User: The target is the pentacotripeptide-repeat region of a PRORP domain-containing protein from Triticum.

Target sequence: MVHNGVQPHVRIYNTLIHGFLTSGQLKEAFRLLKVMRSRGSMPNVVTCSSVMDYLCKHGRIKEAKEIFYSMAVNGQKRDTISYSIMLHGYAIEGSLDTN

Starting minibinder: GEEEEDEELDEEGAEEMLEQMLEDLGEDFDDEEDEDALFLRRRIRRYANIARRRLSGRRLRRHMRKLQRAVNLIRESMREQRAAQ

The predicted pose of the binder on its target:
Amino acid sequence: MVHNGVQPHVRIYNTLIHGFLTSGQLKEAFRLLKVMRSRGSMPNVVTCSSVMDYLCKHGRIKEAKEIFYSMAVNGQKRDTISYSIMLHGYAIEGSLDTN
Amino acid sequence: GEEEEDEELDEEGAEEMLEQMLEDLGEDFDDEEDEDALFLRRRIRRYANIARRRLSGRRLRRHMRKLQRAVNLIRESMREQRAAQ
């Protein structure tokens, strides 16, 4: 039902971004994220956490922090999962324990 | 900032930093037995102890300071969410 409260392109982007992240197609995931953000939208909380997790694991903690703060601006609730991802990111930045 | 403050950190100093981080985080929870508080404390302690086993001196201090920054980011976030309610 297209009229059930969520714009179809937002749901599709969330599904695709999450799918690309979990299948390791990171360039495609970030391309769609960039498109979605340029239109003034953000992925849902689950997808945002997945993007943050990837960024932290690849040493891009500044970008993960930007998403973390953007969740607040968009009225999304940051929870212990997002906190744990940021803790992990900071913990591995100066460490060899990346796995 | 000032870059000279990367002094060596011994085991006693690292333990003191860890306890301070845990104490500070605890101040931002309403209930000390809150499951989220317990979960975050366990993870902070785990990361600090891994660092203490693998790093020493100046590298250990830099790692502990970065972990402290993560704790401060979490505390700021929790305060912002409370103020918005």
């Amino acid at each position: 039902m297209v009229h059930n409260g969520v714009q179809p392109h937002v749901r599709i982007y969330n599904t695709l971004i999450h799918g690309f992240l979990t299948s390791g197609q990171l360039k495609e995931a970030f391309r769609l994220l960039k498109v979605m953000r340029s239109r003034g939208s953000m992925p849902n909380v689950v997808t945002c956490s997945s993007v943050m997790d990837y960024l932290c694991k690849h040493g891009r903690i500044k970008e993960a922090k930007e998403i973390f703060y953007s969740m607040a601006v968009n009225g999304q609730k940051r929870d212990t999962i997002s906190y744990s991802i940021m803790l992990h990111g900071y913990a591995i930045e100066g460490s060899l324990d990346t796995n | 900032g000032e870059e000279e403050e990367d002094e060596e950190l011994d085991e006693e100093g690292a333990e003191e930093m860890l306890e301070q981080m845990l104490e500070d985080l605890g101040e931002d929870f309403d209930d000390e037995e809150d499951e989220d508080a317990l979960f975050l404390r366990r993870r902070i302690r785990r990361y600090a102890n891994i660092a203490r086993r693998r790093l020493s001196g100046r590298r250990l201090r830099r790692h502990m300071r970065k972990l402290q920054r993560a704790v401060n980011l979490i505390r700021e976030s929790m305060r912002e969410q409370r103020a918005a309610q």

Advisor: All structures and outcomes here are computed predictions, not measurements.

User: How would you describe the impact on binding of methionine in place of the binder's Tyr47, leucine in place of Val71 and methionine in place of Glu80?

Advisor: Strongly negative, most likely, with no reliable docked arrangement. Tyr47, on the binder's second helix, lies against the target's Leu87, His88 and Ala91 and hydrogen-bonds to His88. On the third helix, Val71 grazes target Leu87 and Glu80 forms a salt bridge with target Arg78. The methionines give up both polar links, but no single replacement can be blamed.

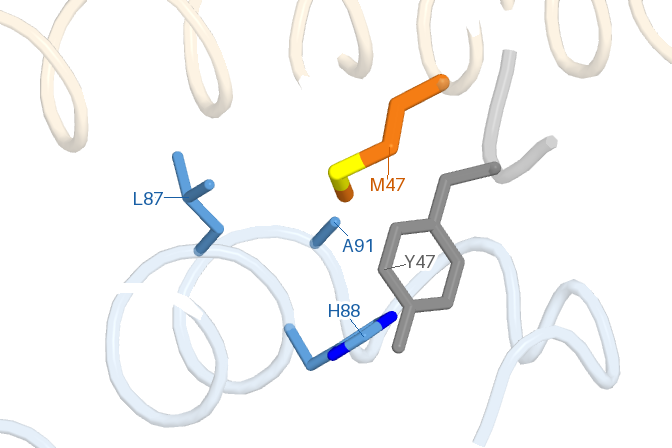
Methionine in place of Tyr47 near Leu87, His88 and Ala91, with the old side chain gray, the new orange and target residues blue. Here and below, any dashes link polar atoms that lie close in one sampled model; the text goes by what most predictions agree on, which may be fewer bonds.

User: Evaluate leucine in place of Phe39, leucine in place of Tyr47 and phenylalanine in place of Ile74 against the parent, the best design so far.

Advisor: The variant probably underperforms badly, and its placement is uncertain. In the parent, Phe39 touches target Ser84, and Ile74 nestles against target Tyr83 and Leu87. Removing two rings while adding one elsewhere may spoil the fit.

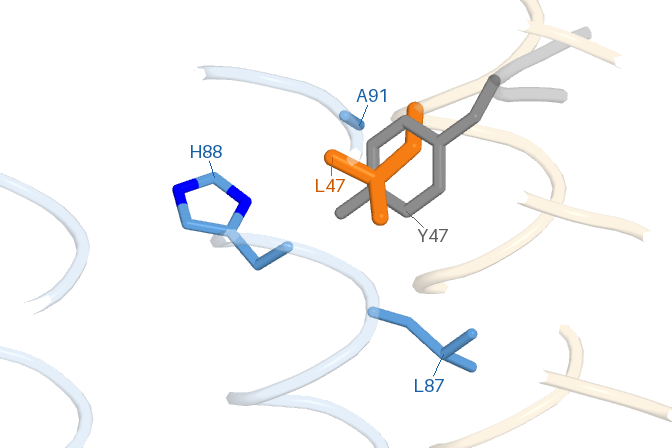
Leucine in place of Tyr47, beside target Leu87, His88 and Ala91.

User: With methionine in place of Leu55, tyrosine in place of Glu76 and asparagine in place of Ser77, is binding tightened or loosened?

Advisor: Greatly loosened, by the look of the prediction, which finds no dependable pose. Leu55, in a loop, has no lasting contact, and Glu76 only brushes target Tyr69. Ser77 touches target Phe68 and hydrogen-bonds to Arg78 and Tyr83, making its replacement a suspect, though unproven.

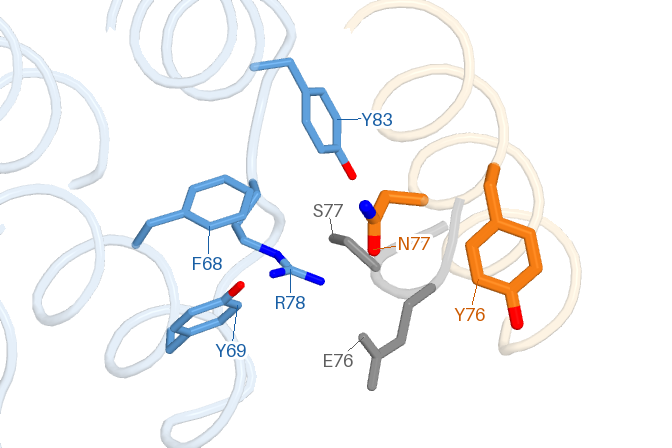
Asparagine in place of Ser77 and tyrosine in place of Glu76, near target Phe68, Tyr69, Arg78 and Tyr83.

User: What is the expected outcome of alanine in place of Val71, glutamine in place of Glu76 and phenylalanine in place of Glu80?

Advisor: Probably much diminished binding, again without a trustworthy complex. Two acidic groups disappear, including the partner of target Arg78, but their effects cannot be separated from the alanine's.

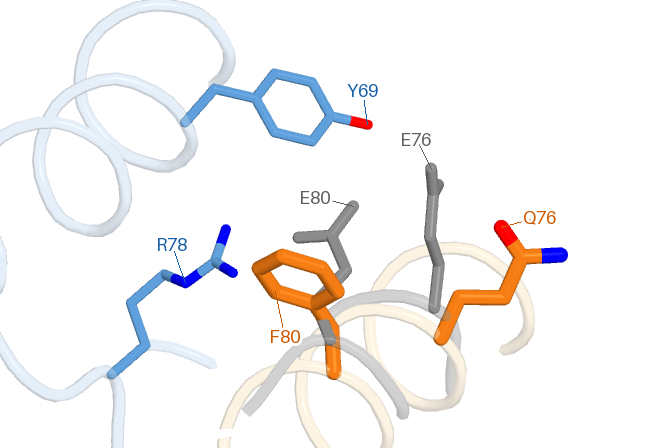
Phenylalanine in place of Glu80 and glutamine in place of Glu76, overlaid on the parent's pose near target Tyr69 and Arg78.

User: True or false: with aspartate in place of Ser77, the design binds less tightly than the parent.

Advisor: False; it is predicted to bind more tightly and becomes the parent. Aspartate keeps serine's contacts with target Phe68 and Tyr83, including the hydrogen bond to Tyr83, and takes over the salt bridge to target Arg78 from Glu80. A short acidic side chain seems well suited to serving both polar partners.

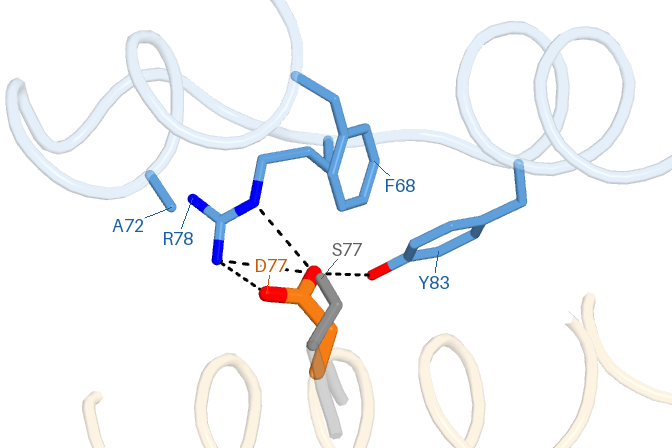
Aspartate in place of Ser77, among target Phe68, Arg78 and Tyr83.

User: How would you describe the impact of proline in place of Arg69?

Advisor: Positive, most likely, so it is carried forward. Arginine makes no stable contact, whereas proline rests against target Tyr90. The binder's Arg43 and Ala70 gain contact with target Leu87, while Ile74 loses it. Proline usually strains a helix, but here its ring against an aromatic face may compensate.

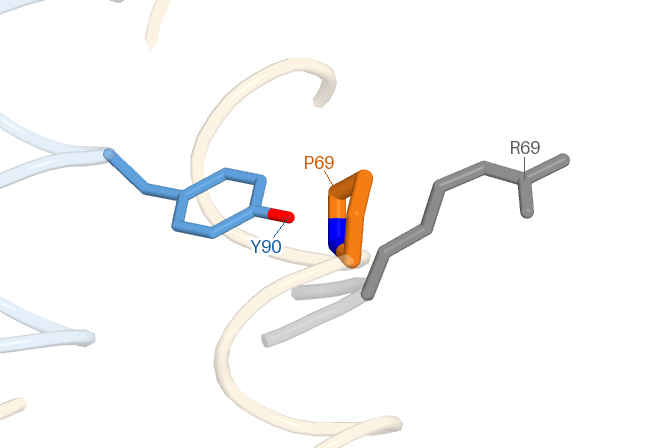
Proline in place of Arg69, beside target Tyr90.

User: Evaluate histidine in place of Lys66.

Advisor: It probably matches the parent, which stays. Lysine touches target Gly94, and histidine also reaches Glu93, apparently adding little.

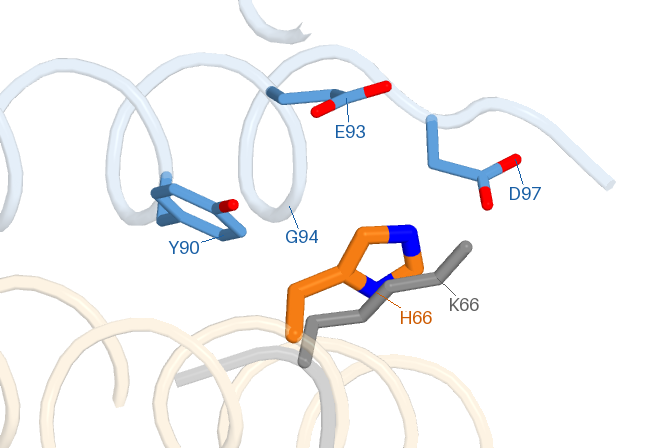
Histidine in place of Lys66, near target Glu93 and Gly94.

User: With leucine in place of Met21, phenylalanine in place of His63 and histidine in place of Lys66, is binding tightened or loosened?

Advisor: Tightened, going by the prediction, and all three enter the parent. Position 21, on the first helix, stays off the interface. His63 touches target Ala91 and Leu96, while phenylalanine covers Ala91, Gly94 and Ser95, small residues that can accommodate a flat ring. His66 now hydrogen-bonds to target Asp97, and the binder's Leu55 and Arg59 reach target Thr98. Histidine alone changes little, so Phe63 plausibly contributes, but it is never tested alone.

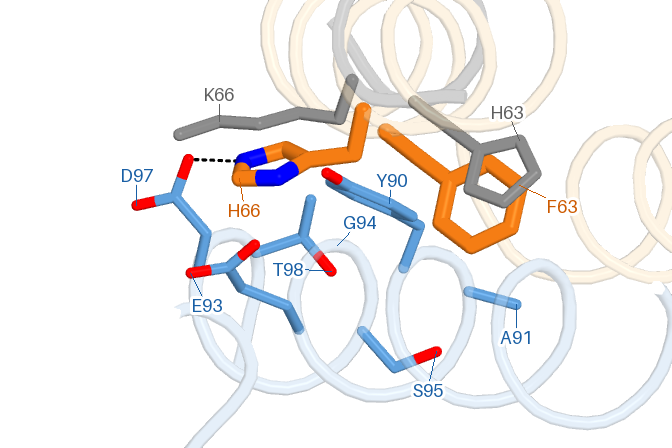
Phenylalanine in place of His63 and histidine in place of Lys66, along target Ala91, Gly94, Ser95 and Asp97.

User: What is the expected outcome of glutamate in place of Tyr47?

Advisor: Probably unchanged binding, so tyrosine stays. Glutamate preserves the contacts with target Leu87, His88 and Ala91 and the hydrogen bond to His88, although His66 loses target Asp97. An aromatic ring seems dispensable here.

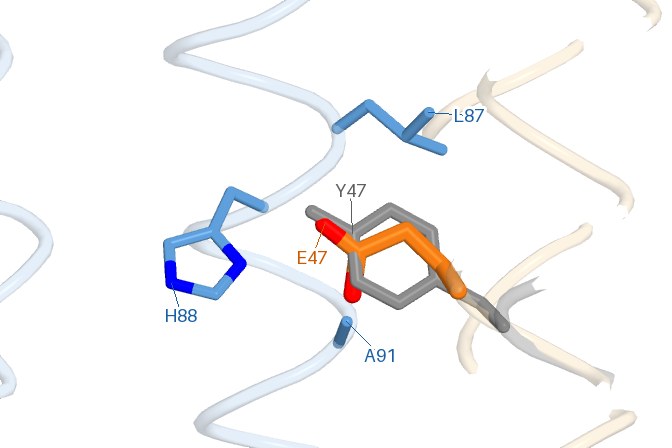
Glutamate in place of Tyr47, beside target Leu87, His88 and Ala91.

User: True or false: arginine in place of Gln81 makes the design bind less tightly.

Advisor: True, and the predicted loss is large. Both residues hydrogen-bond to target Tyr83 and the backbone of Arg78, so local contacts do not explain it. Positive charge beside target Arg78 may be unfavorable. Farther away, contacts with target Thr98 and the hydrogen bond to Asp97 disappear.

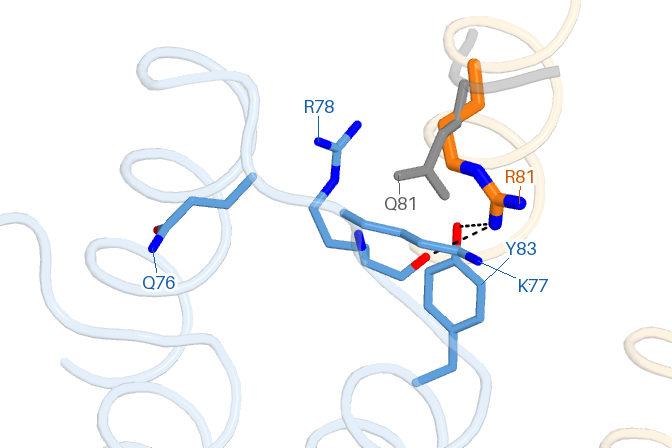
Arginine in place of Gln81, near target Arg78 and Tyr83.

User: How would you describe the impact of glutamine in place of Arg59, arginine in place of Phe63 and valine in place of Ile74?

Advisor: Negative, most likely. Gln59 loses arginine's hydrogen bond to the backbone of target Thr98. Arg63 trades the ring's broad contact for hydrogen bonds to the backbone of target Ala91 and Ser95. Val74 retains target Tyr83 and adds Leu87, but the binder's Tyr47 loses Leu87 and His88. Any of these shifts could contribute.

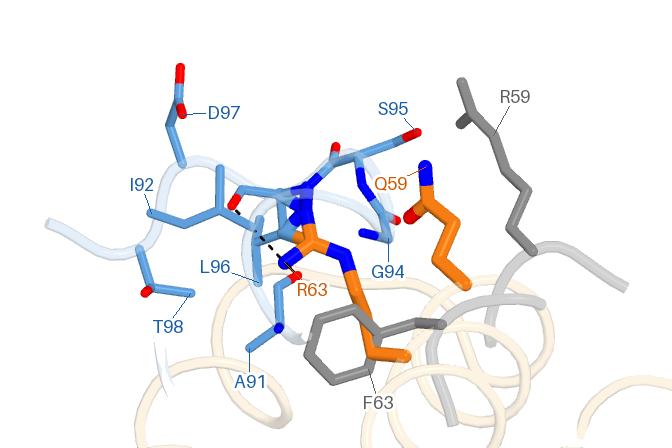
Arginine in place of Phe63 and glutamine in place of Arg59, near target Ala91, Ser95 and Thr98.

User: Evaluate tyrosine in place of Phe63, tyrosine in place of Ala70 and lysine in place of Asp77.

Advisor: The variant probably falls far below the parent and has no convincing pose. Ala70 sits close against target Leu87 and Tyr90, where a ring may not fit, and lysine would bring like charge to target Arg78. Neither explanation is isolated from the added hydroxyl at 63.

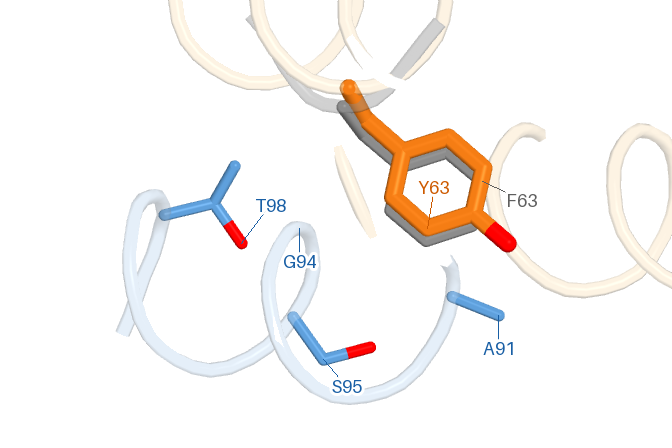
Tyrosine in place of Phe63, overlaid on the parent's pose near target Ala91, Gly94 and Ser95.

User: With tyrosine in place of Arg62, tyrosine in place of Ile74 and tryptophan in place of Asp77, is binding tightened or loosened?

Advisor: Sharply loosened, the prediction suggests, with no settled docking. In the parent, Arg62 touches target Asp97, while Ile74 and Asp77 both meet target Tyr83. Two large rings could crowd that tyrosine, and the acidic partner for target Arg78 is removed.

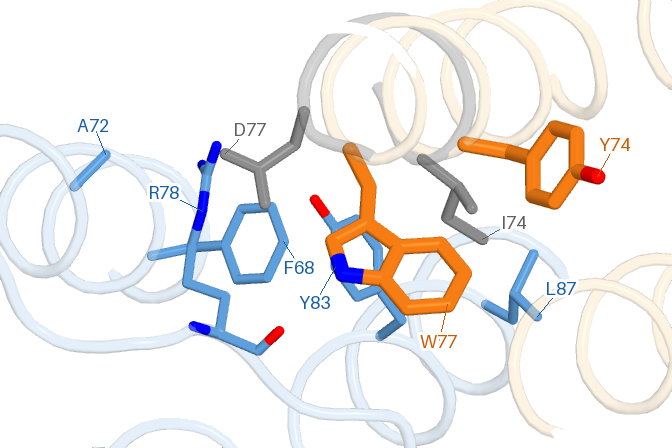
Tryptophan in place of Asp77 and tyrosine in place of Ile74, near target Phe68, Arg78, Tyr83 and Leu87.

User: What is the expected outcome of glutamine in place of Met78?

Advisor: Probably unchanged binding, so methionine stays. Both lean against target Tyr83, and glutamine's added hydrogen bond to it brings no evident benefit.

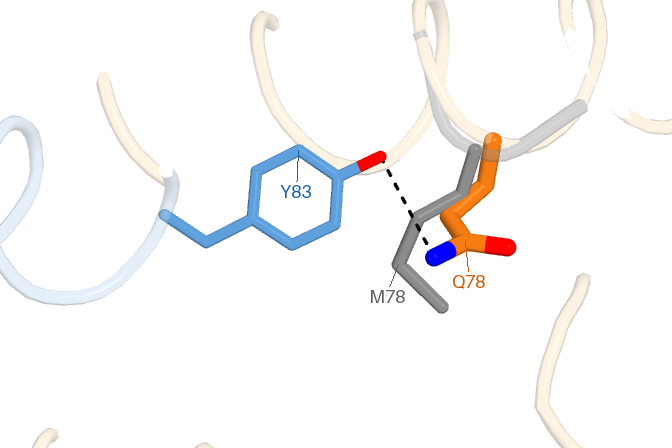
Glutamine in place of Met78, beside target Tyr83.

User: True or false: glutamate in place of Ala70 makes the design bind less tightly.

Advisor: True; it is predicted to bind far less tightly. Glutamate keeps target Tyr90 and gains a salt bridge to target Lys65, but loses Leu87, while the binder's His66 lets go of target Asp97. The new ion pair probably cannot repay putting a larger, charged group in a snug nonpolar spot.

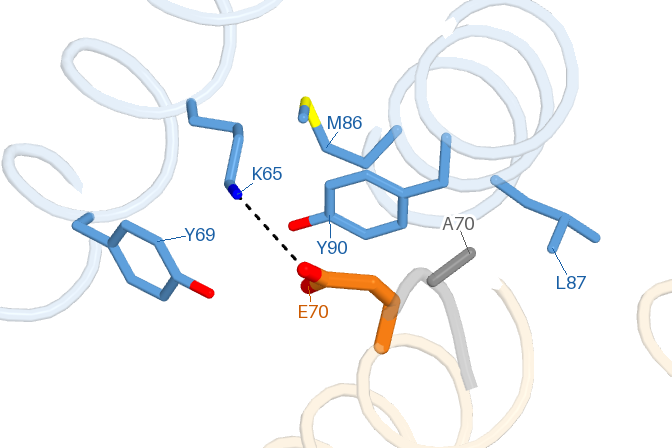
Glutamate in place of Ala70, among target Lys65, Leu87 and Tyr90.

User: How would you describe the impact of alanine in place of Asp77?

Advisor: Negative, most likely. Alanine still touches target Phe68 and Tyr83 but cannot hydrogen-bond to Tyr83 or pair with Arg78. The binder's Glu80 resumes that salt bridge, apparently without making up the loss.

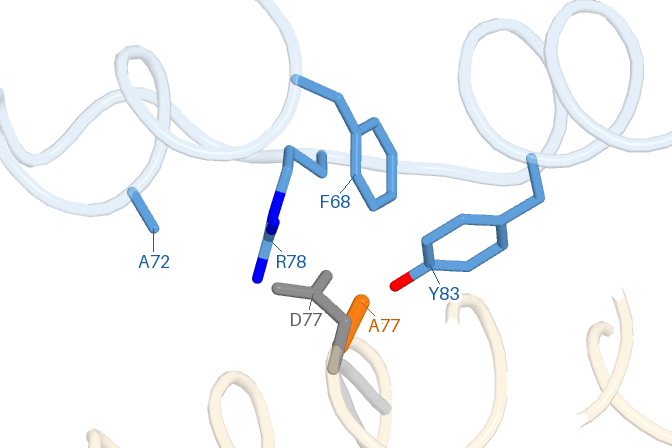
Alanine in place of Asp77, near target Phe68, Arg78 and Tyr83.

User: Evaluate tyrosine in place of Asp77.

Advisor: It probably underperforms the parent by a wide margin, with no credible placement. Tyrosine removes the charge facing target Arg78, as alanine does, and its bulk may explain why it fares worse still.

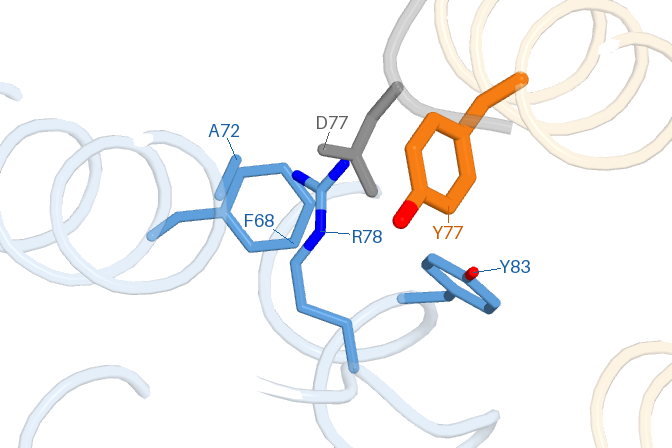
Tyrosine in place of Asp77, near target Phe68, Arg78 and Tyr83.

User: Which design is best overall, and what does this target want?

Advisor: The best is the parent from round eight, carrying Leu21, Phe63, His66, Pro69 and Asp77. It has a confidently modelled interface and is predicted to bind far better than the start.

Final sequence: GEEEEDEELDEEGAEEMLEQLLEDLGEDFDDEEDEDALFLRRRIRRYANIARRRLSGRRLRRFMRHLQPAVNLIREDMREQRAAQ

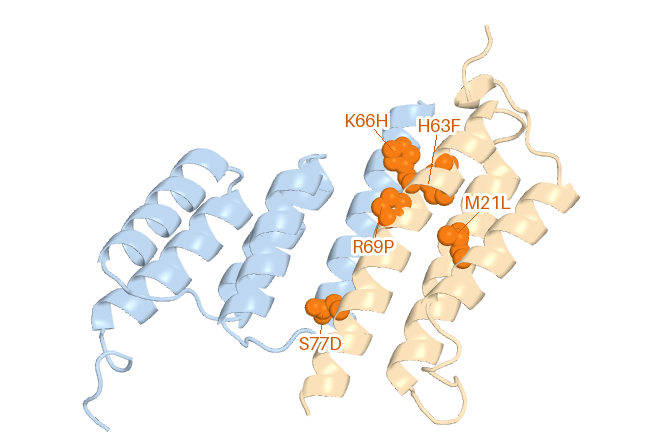
The final complex, with the target pale blue, the binder pale orange and side chains that differ from the start as orange spheres.

The predictions favor an interface carried by the binder's second and third helices. At one end, they favor a short acid at 77 and glutamine at 81, both engaging target Arg78 and Tyr83. In the middle, they favor proline at 69 against target Tyr90 and a small nonpolar residue at 70, with Leu73 retained against target Phe68 and Met86. At the other end, Phe63 and His66, supported only in combination, cover the target from Ala91 to Asp97, while Arg59 reaches Thr98.

Position 47 accepts tyrosine or glutamate, each hydrogen-bonding to target His88, and position 78 accepts methionine or glutamine. The predictions argue against bulk or loss of the acid at 77, arginine at 81 and glutamate at 70, even though that glutamate adds a salt bridge.